# Designing a minibinder against a tetratricopeptide repeat protein

Target, a tetratricopeptide repeat protein from Burkholderiales: MTTTHPLHQVLQHLHAGRWNAAHDLVQHDGSMLGAWLHGILHLQEGDLEDAENWYDRAARHFRSRGTLAEEIAALEAALAAHVAQLAQAAPPGAPAASTLPDSEDSEERP

Starting binder, 70 residues: SANYTPEERAVREEILEIIRMGRAGEISYKEAVRRIREAQKKYRGNERIRRVIREAYLPYAEEFQAKAAQ

Folding the sequences together gives this model.
Amino acid sequence: MTTTHPLHQVLQHLHAGRWNAAHDLVQHDGSMLGAWLHGILHLQEGDLEDAENWYDRAARHFRSRGTLAEEIAALEAALAAHVAQLAQAAPPGAPAASTLPDSEDSEERP
Amino acid sequence: SANYTPEERAVREEILEIIRMGRAGEISYKEAVRRIREAQKKYRGNERIRRVIREAYLPYAEEFQAKAAQ
């Protein structure tokens, strides 16, 4: 059950304090969860104008948001639920993740 | 960093002074956050300066935003 969702890599950078790496990755993610995480990164840096714009793109309520820690936890919970849904939809007998080791986990995106 | 241009250094020092004033109680946390937001808006589109602001503010941003919301 080793699942590497692109947003897990963004969260790894966020938790490691590598803000620029997290931002470089997430800005290329087109998903609603990606937009939300992008907004959270701007909350983390204190750029409320950009954060609100990304919350709007994510269809999340900016003015009623929780603390930074609460928003991160809520996003991590939503991502876990999304990953679980993907695993439930996977065909029975899908190859183990170790059969697709060709790509490096560190994808550099300027 | 030692490689800042004069403008980058001045902006960095501006941000650090706002932080010092907020923590010292010379201005409120709300006022400090407002001034940092104005600096971010002033340099919209200038990624070099925006990174300088970010680097100076990021270690303090959670504290300031939480206290400004109180």

The target's site was largely helical. It offered acidic side chains (Glu45, Asp47, Glu49, Asp50), polar groups (Asn20, Gln44, Thr67), nonpolar residues (Trp19, Leu43, Leu48, Leu68, Ala69) and loop backbone at Gly46.

All structures and binding effects here came from computation, not experiment. The starting binder, the first running best, could not be placed reliably on the target.

## 1. Arg37Lys

The first mutant carried Arg37Lys in binder helix 2, where the arginine had no assignable contacts. The predicted call was reduced binding. Placement stayed uncertain, so no contact explained the loss.

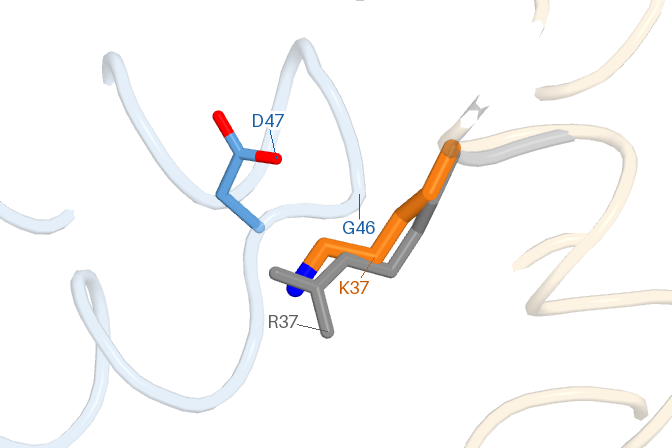
Arg37Lys near target Gly46 and Asp47, with the old side chain gray, the new one orange and target residues blue. Each close-up shows one of several predicted models, with close polar atoms joined by dashes; the text goes by what most predictions agree on, which may be fewer bonds.

## 2. Tyr57Asp

Tyr57Asp replaced a helix 3 ring whose partners were unknown. This binder was predicted to underperform the running best. It too lacked a dependable pose, though added negative charge may have suited the acidic site poorly.

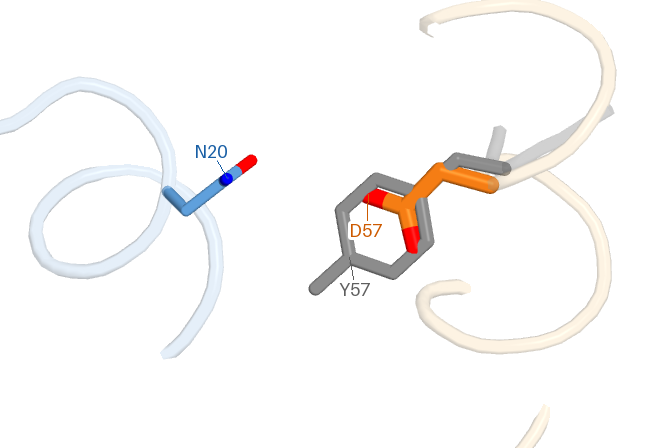
Tyr57Asp near target Asn20.

## 3. Arg54Leu and Tyr57Phe

Arg54Leu and Tyr57Phe made helix 3 more hydrophobic at positions without established contacts. I'd call the pair a predicted loser for binding. The mutant remained unplaced, and neither change could be blamed alone.

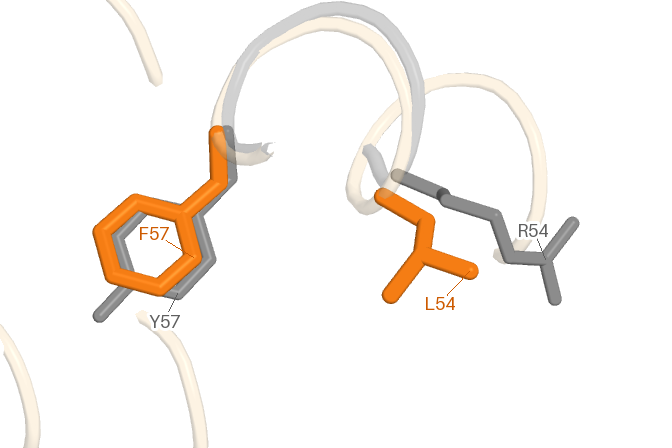
Arg54Leu and Tyr57Phe on the binder.

## 4. Arg54Ile

Arg54Ile replaced the same arginine, still without known partners, with a branched hydrocarbon. It weakened predicted binding. No trustworthy pose emerged, but losing positive charge may have lessened attraction to the target.

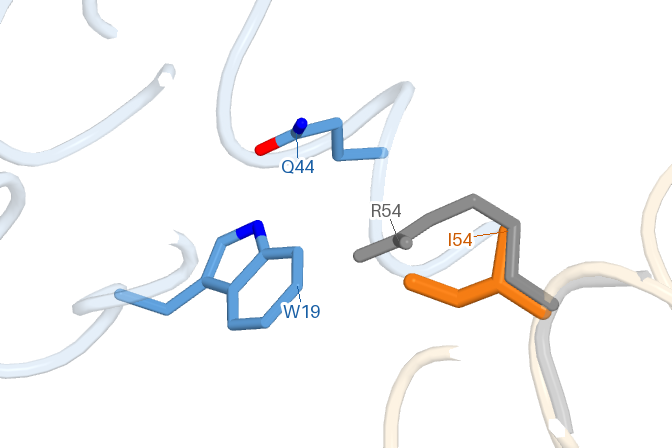
Arg54Ile near target Trp19 and Gln44.

## 5. Gln40Asn and Leu58Ile

Gln40Asn shortened an amide side chain in helix 2, and Leu58Ile shifted a side-chain branch in helix 3. Neither old residue had reliable contacts. Note that the pair was expected to strengthen the complex greatly, and this mutant became the running best.

A credible pose now appeared. Binder Asn40 hydrogen-bonded to the backbone of target Glu45 and Gly46 and rested against Gly46, while Ile58 lay against target Trp19, Gln44 and Glu45. The shorter amide may have reached the backbone more neatly, and isoleucine may have fitted the tryptophan better, but their contributions were not separated.

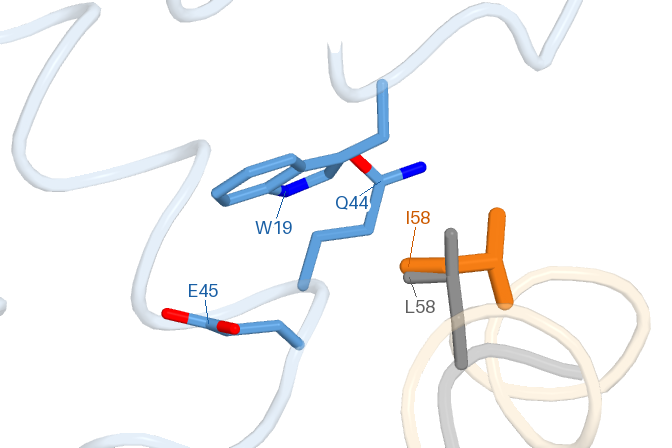
Leu58Ile beside target Trp19, Gln44 and Glu45.

## 6. Ile58Asn

Ile58Asn put an amide where isoleucine had met target Trp19, Gln44 and Glu45. The predicted call was sharply reduced binding. The pose became uncertain, probably because a small polar group could not replace hydrocarbon against the tryptophan ring.

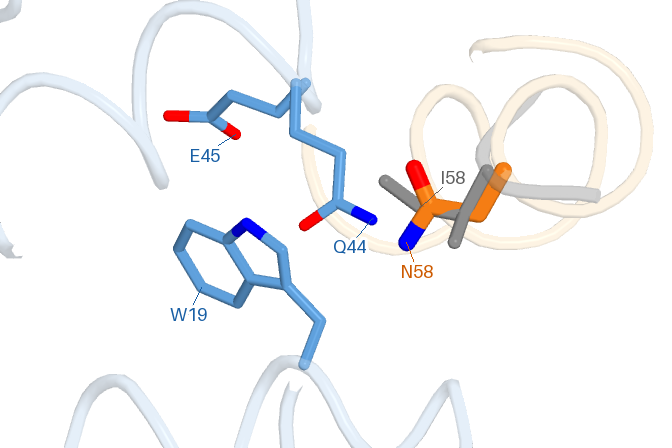
Ile58Asn beside target Trp19, Gln44 and Glu45.

## 7. Arg54Lys and Ala66Leu

Arg54Lys came with Ala66Leu in helix 4. Binder Arg54 had lain against target Trp19 and Glu45, hydrogen-bonded to Asn20 and formed a salt bridge with Glu45; Ala66 had grazed target Thr67. This binder was predicted to fall far short of the running best.

Its contacts could not be assigned. Lysine kept the charge but lacked arginine's flat, hydrogen-bonding guanidinium group, which may have mattered, as may leucine's bulk.

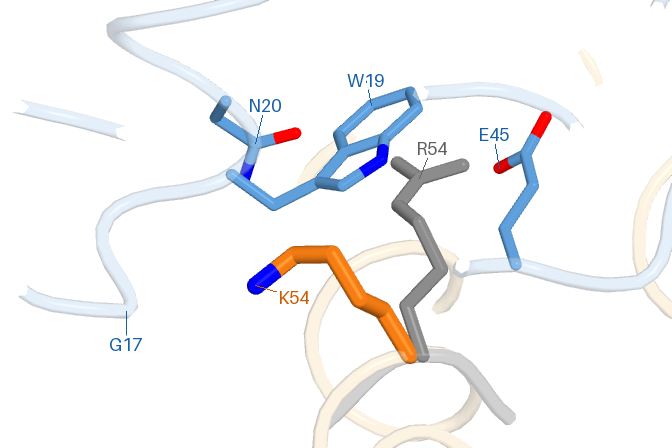
Arg54Lys among target Gly17, Trp19, Asn20 and Glu45.

## 8. Asn40Leu and Ile58Asn

Asn40Leu removed the amide bonded to the target's Glu45 and Gly46 backbone, while Ile58Asn replaced the side chain against target Trp19, Gln44 and Glu45. I'd call this a heavy loser for predicted binding. No reliable pose remained. Ile58Asn had been damaging alone, so little could be learned about leucine.

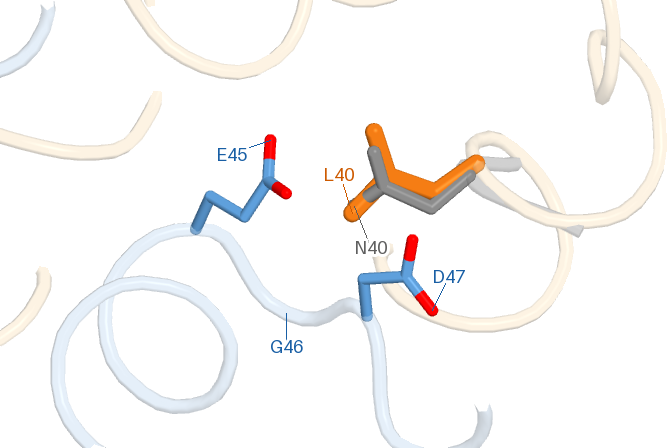
Asn40Leu beside target Glu45, Gly46 and Asp47.

## 9. Tyr57Leu and Gln65Arg

Tyr57Leu removed a ring resting on target Glu45. Gln65Arg replaced a helix 4 amide that hydrogen-bonded to the target's Leu43 backbone and touched Leu68. Together they greatly weakened modelled binding and left placement unresolved. Leucine may have covered too little surface, or arginine overshot the backbone.

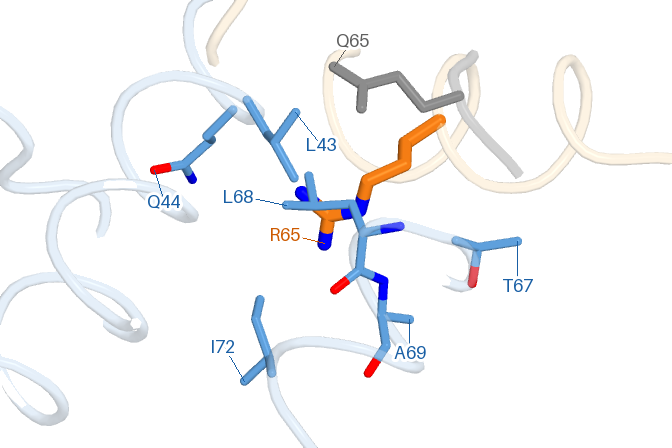
Gln65Arg near target Leu43, Gln44, Thr67 and Leu68.

## 10. Arg50Asn and Arg51Tyr

Arg50Asn and Arg51Tyr altered neighbors in helix 3. Binder Arg50 had formed salt bridges with target Glu45 and Asp47, whereas Arg51 only brushed target Asn20. Note that the pair was expected to weaken the complex severely. The mutant had no settled position, plausibly from lost charge pairing, though either change could have been responsible.

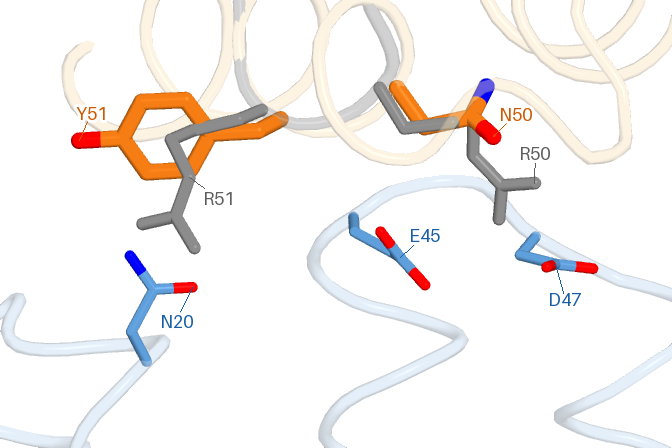
Arg50Asn and Arg51Tyr near target Asn20, Glu45 and Asp47.

## 11. Arg50Ala

Arg50Ala alone trimmed the side chain paired with target Glu45 and Asp47. The predicted call was much reduced binding. The pose was no longer dependable, suggesting that those salt bridges had helped anchor the binder.

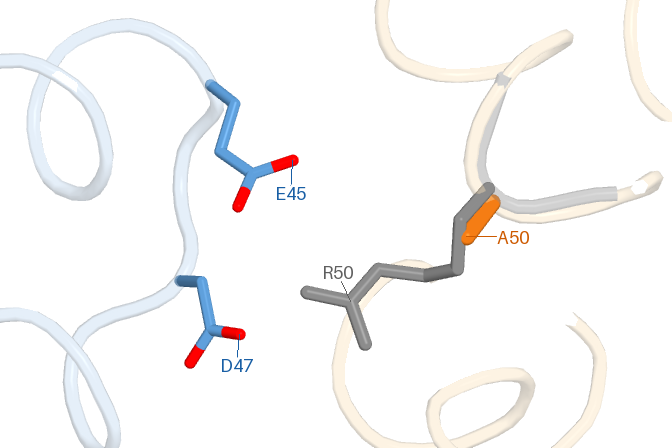
Arg50Ala beside target Glu45 and Asp47.

## 12. Arg51Val

Arg51Val replaced the arginine that skimmed target Asn20. This binder was computed to underperform the running best by a wide margin. It lost its defined pose, which so slight a contact did not explain. Weaker long-range attraction or valine's low helix propensity may have contributed.

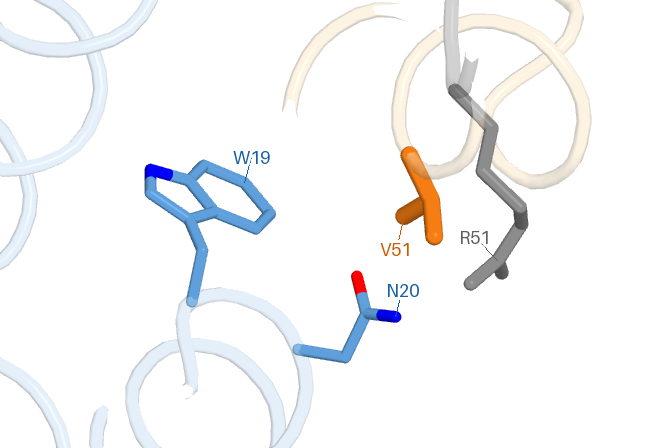
Arg51Val near target Trp19 and Asn20.

## 13. Arg54Phe

Arg54Phe set an aromatic ring where arginine had engaged target Trp19, Asn20 and Glu45. I'd call it a major loser for predicted binding. No new contacts could be trusted. A ring could in principle pack against tryptophan, so the missing salt bridge and hydrogen bond were likely causes.

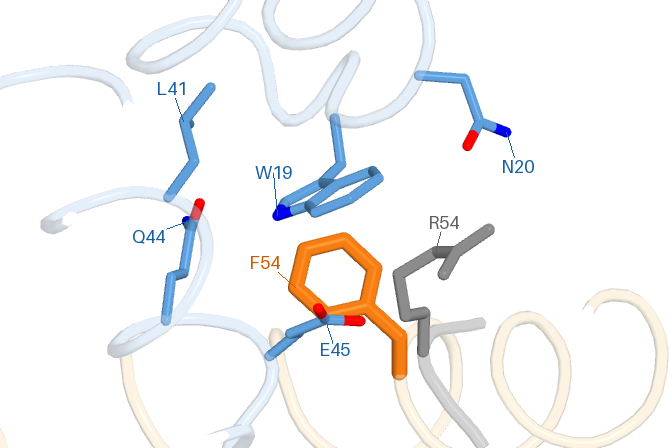
Arg54Phe among target Trp19, Asn20, Gln44 and Glu45.

## 14. Arg34Glu

Arg34Glu reversed a charge in helix 2, at a position with no persistent target contact. It improved predicted binding and joined Asn40 and Ile58 in the running best.

Glu34 made no lasting contact either, but the interface shifted. Binder Asn40 now packed against target Asp47 instead of Gly46, Tyr57 reached target Gly46, and Glu62 hydrogen-bonded to the target's Ala69 backbone. Binder Arg37 left target Gly46 and was no longer near the like-charged target Arg65. The benefit was presumably indirect, perhaps because Glu34 drew Arg37 away from that repulsion.

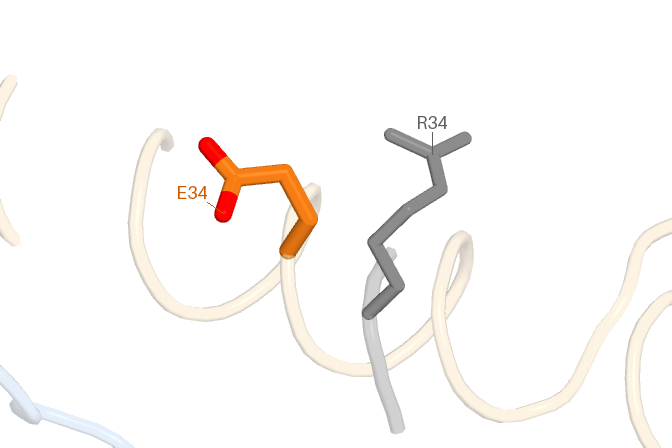
Arg34Glu on the binder.

## 15. Arg54Met

Arg54Met offered a flexible, neutral chain in place of the arginine contacting target Trp19, Asn20 and Glu45. Note that it was expected to weaken the complex greatly. Placement became unreliable, suggesting that length and nonpolar surface could not substitute for the guanidinium group.

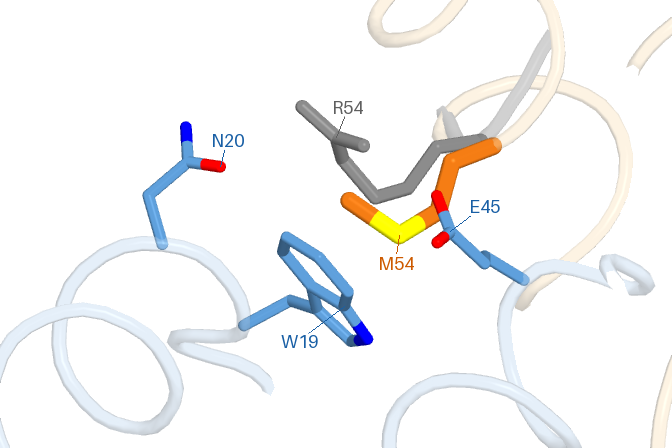
Arg54Met beside target Trp19, Asn20 and Glu45.

## 16. Arg51Gln and Glu62Met

Arg51Gln came with Glu62Met in helix 4. Binder Arg51 had lightly touched target Asn20, while Glu62 had rested on target Leu68 and Ala69 and bonded to the latter's backbone. The predicted call was greatly reduced binding. The pose became doubtful; losing either that hydrogen bond or the arginine's charge could have been the cause.

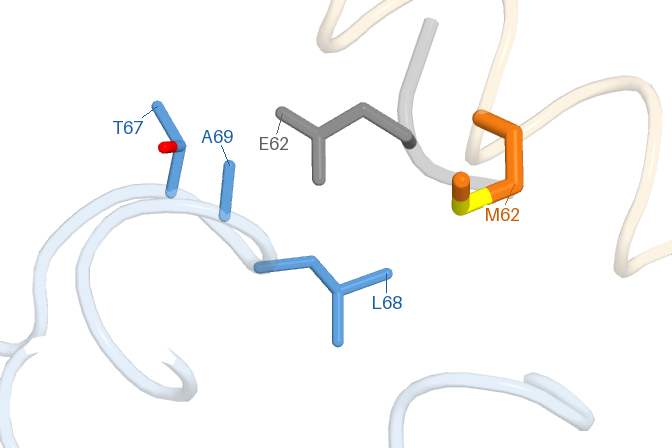
Glu62Met near target Thr67, Leu68 and Ala69.

## 17. Gln65Tyr

Gln65Tyr replaced the binder amide hydrogen-bonded to the target's Leu43 backbone. This binder was predicted to trail far behind the running best. It could not be positioned with confidence, perhaps because a bulky, rigid ring could not reproduce glutamine's bonding geometry.

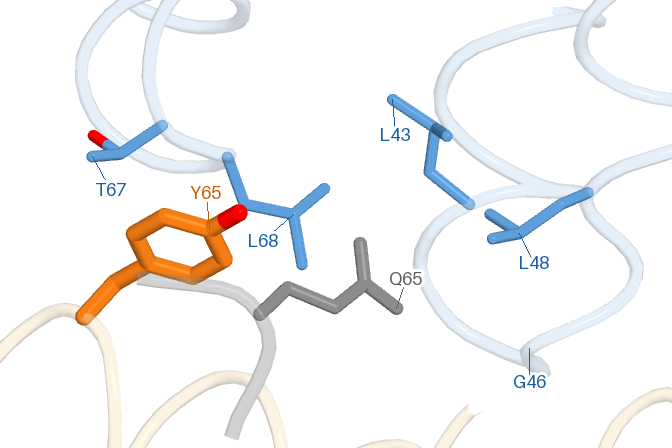
Gln65Tyr near target Leu43, Leu48, Thr67 and Leu68.

## 18. Asn40Glu and Ala61Val

Asn40Glu replaced the amide that bonded to the target's Glu45 and Gly46 backbone and touched Asp47. Ala61Val enlarged a helix 4 residue lying against target Gln44. I'd call the pair a big loser for modelled binding. No clear pose survived. Glutamate may have been repelled by the target's acids, or valine may have crowded Gln44.

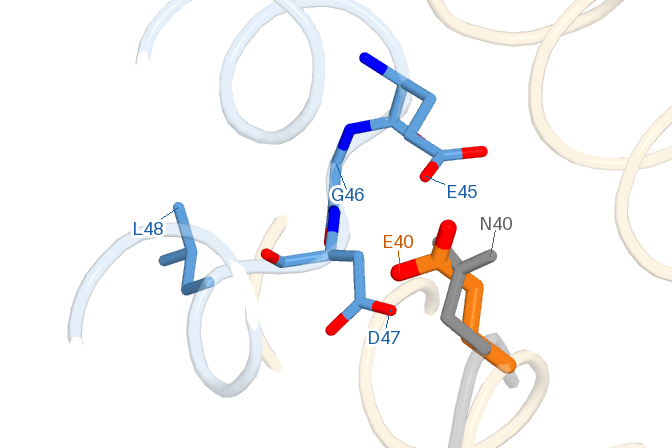
Asn40Glu beside target Glu45, Gly46, Asp47 and Leu48.

## 19. Ile58Asn

Ile58Asn was tried in the binder carrying Glu34, where isoleucine touched target Trp19 and Gln44. It greatly weakened predicted binding. The pose again became uncertain, suggesting that this nonpolar contact was still needed.

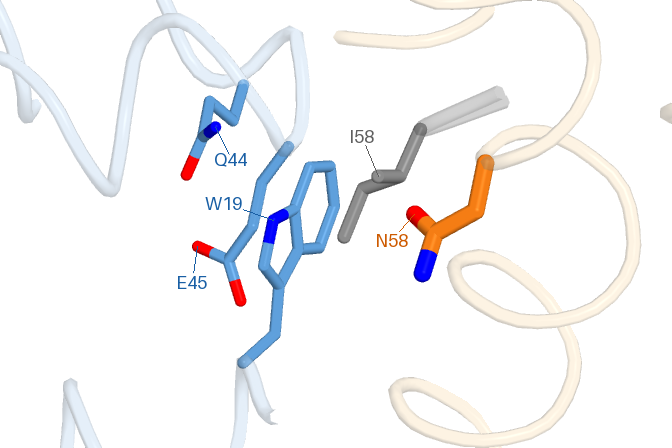
Ile58Asn near target Trp19, Gln44 and Glu45.

## What the predictions favored

The best design overall combined Arg34Glu, Gln40Asn and Leu58Ile: SANYTPEERAVREEILEIIRMGRAGEISYKEAVERIREANKKYRGNERIRRVIREAYIPYAEEFQAKAAQ

Its interface was modelled with confidence, and its predicted binding was far better than that of the start.

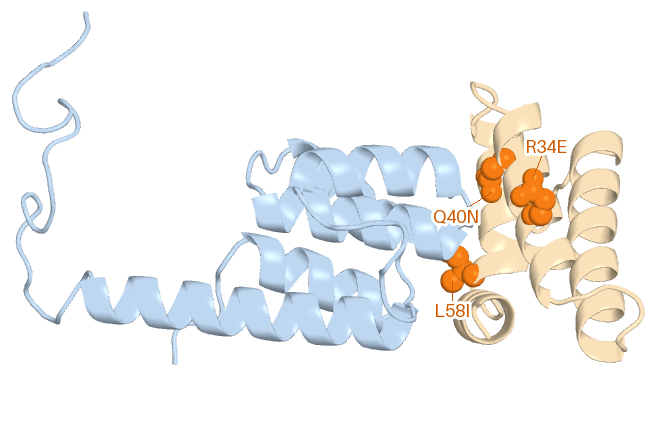
The final complex, with the target pale blue, the binder pale orange and the side chains changed from the start as orange spheres.

The predictions favored arginines facing the target's acids: binder Arg50 against Glu45 and Asp47, and binder Arg54 spanning Trp19, Asn20 and Glu45. Binder Arg44 also paired with target Glu49 and Asp50, although it was never varied.

They favored a branched hydrophobic residue, Ile58, against target Trp19 and Gln44, and neutral amides, Asn40 and Gln65, bonding to target backbone, though position 40 was never changed alone. Around these, binder Tyr57 covered target Glu45 and Gly46, and binder Arg37 met target Leu48. Binder Ala61, Glu62 and Ala66 met target Gln44, Ala69 and Thr67 respectively, but were only changed alongside other positions, so their needs remained less certain.

The changes to avoid, by these predictions, were removing arginine at binder positions 50, 51 or 54, putting a small polar residue at 58, or placing a bulky ring at 65. Positive charge was favored where it faced the site, while at position 34, outside the interface, glutamate was preferred to arginine.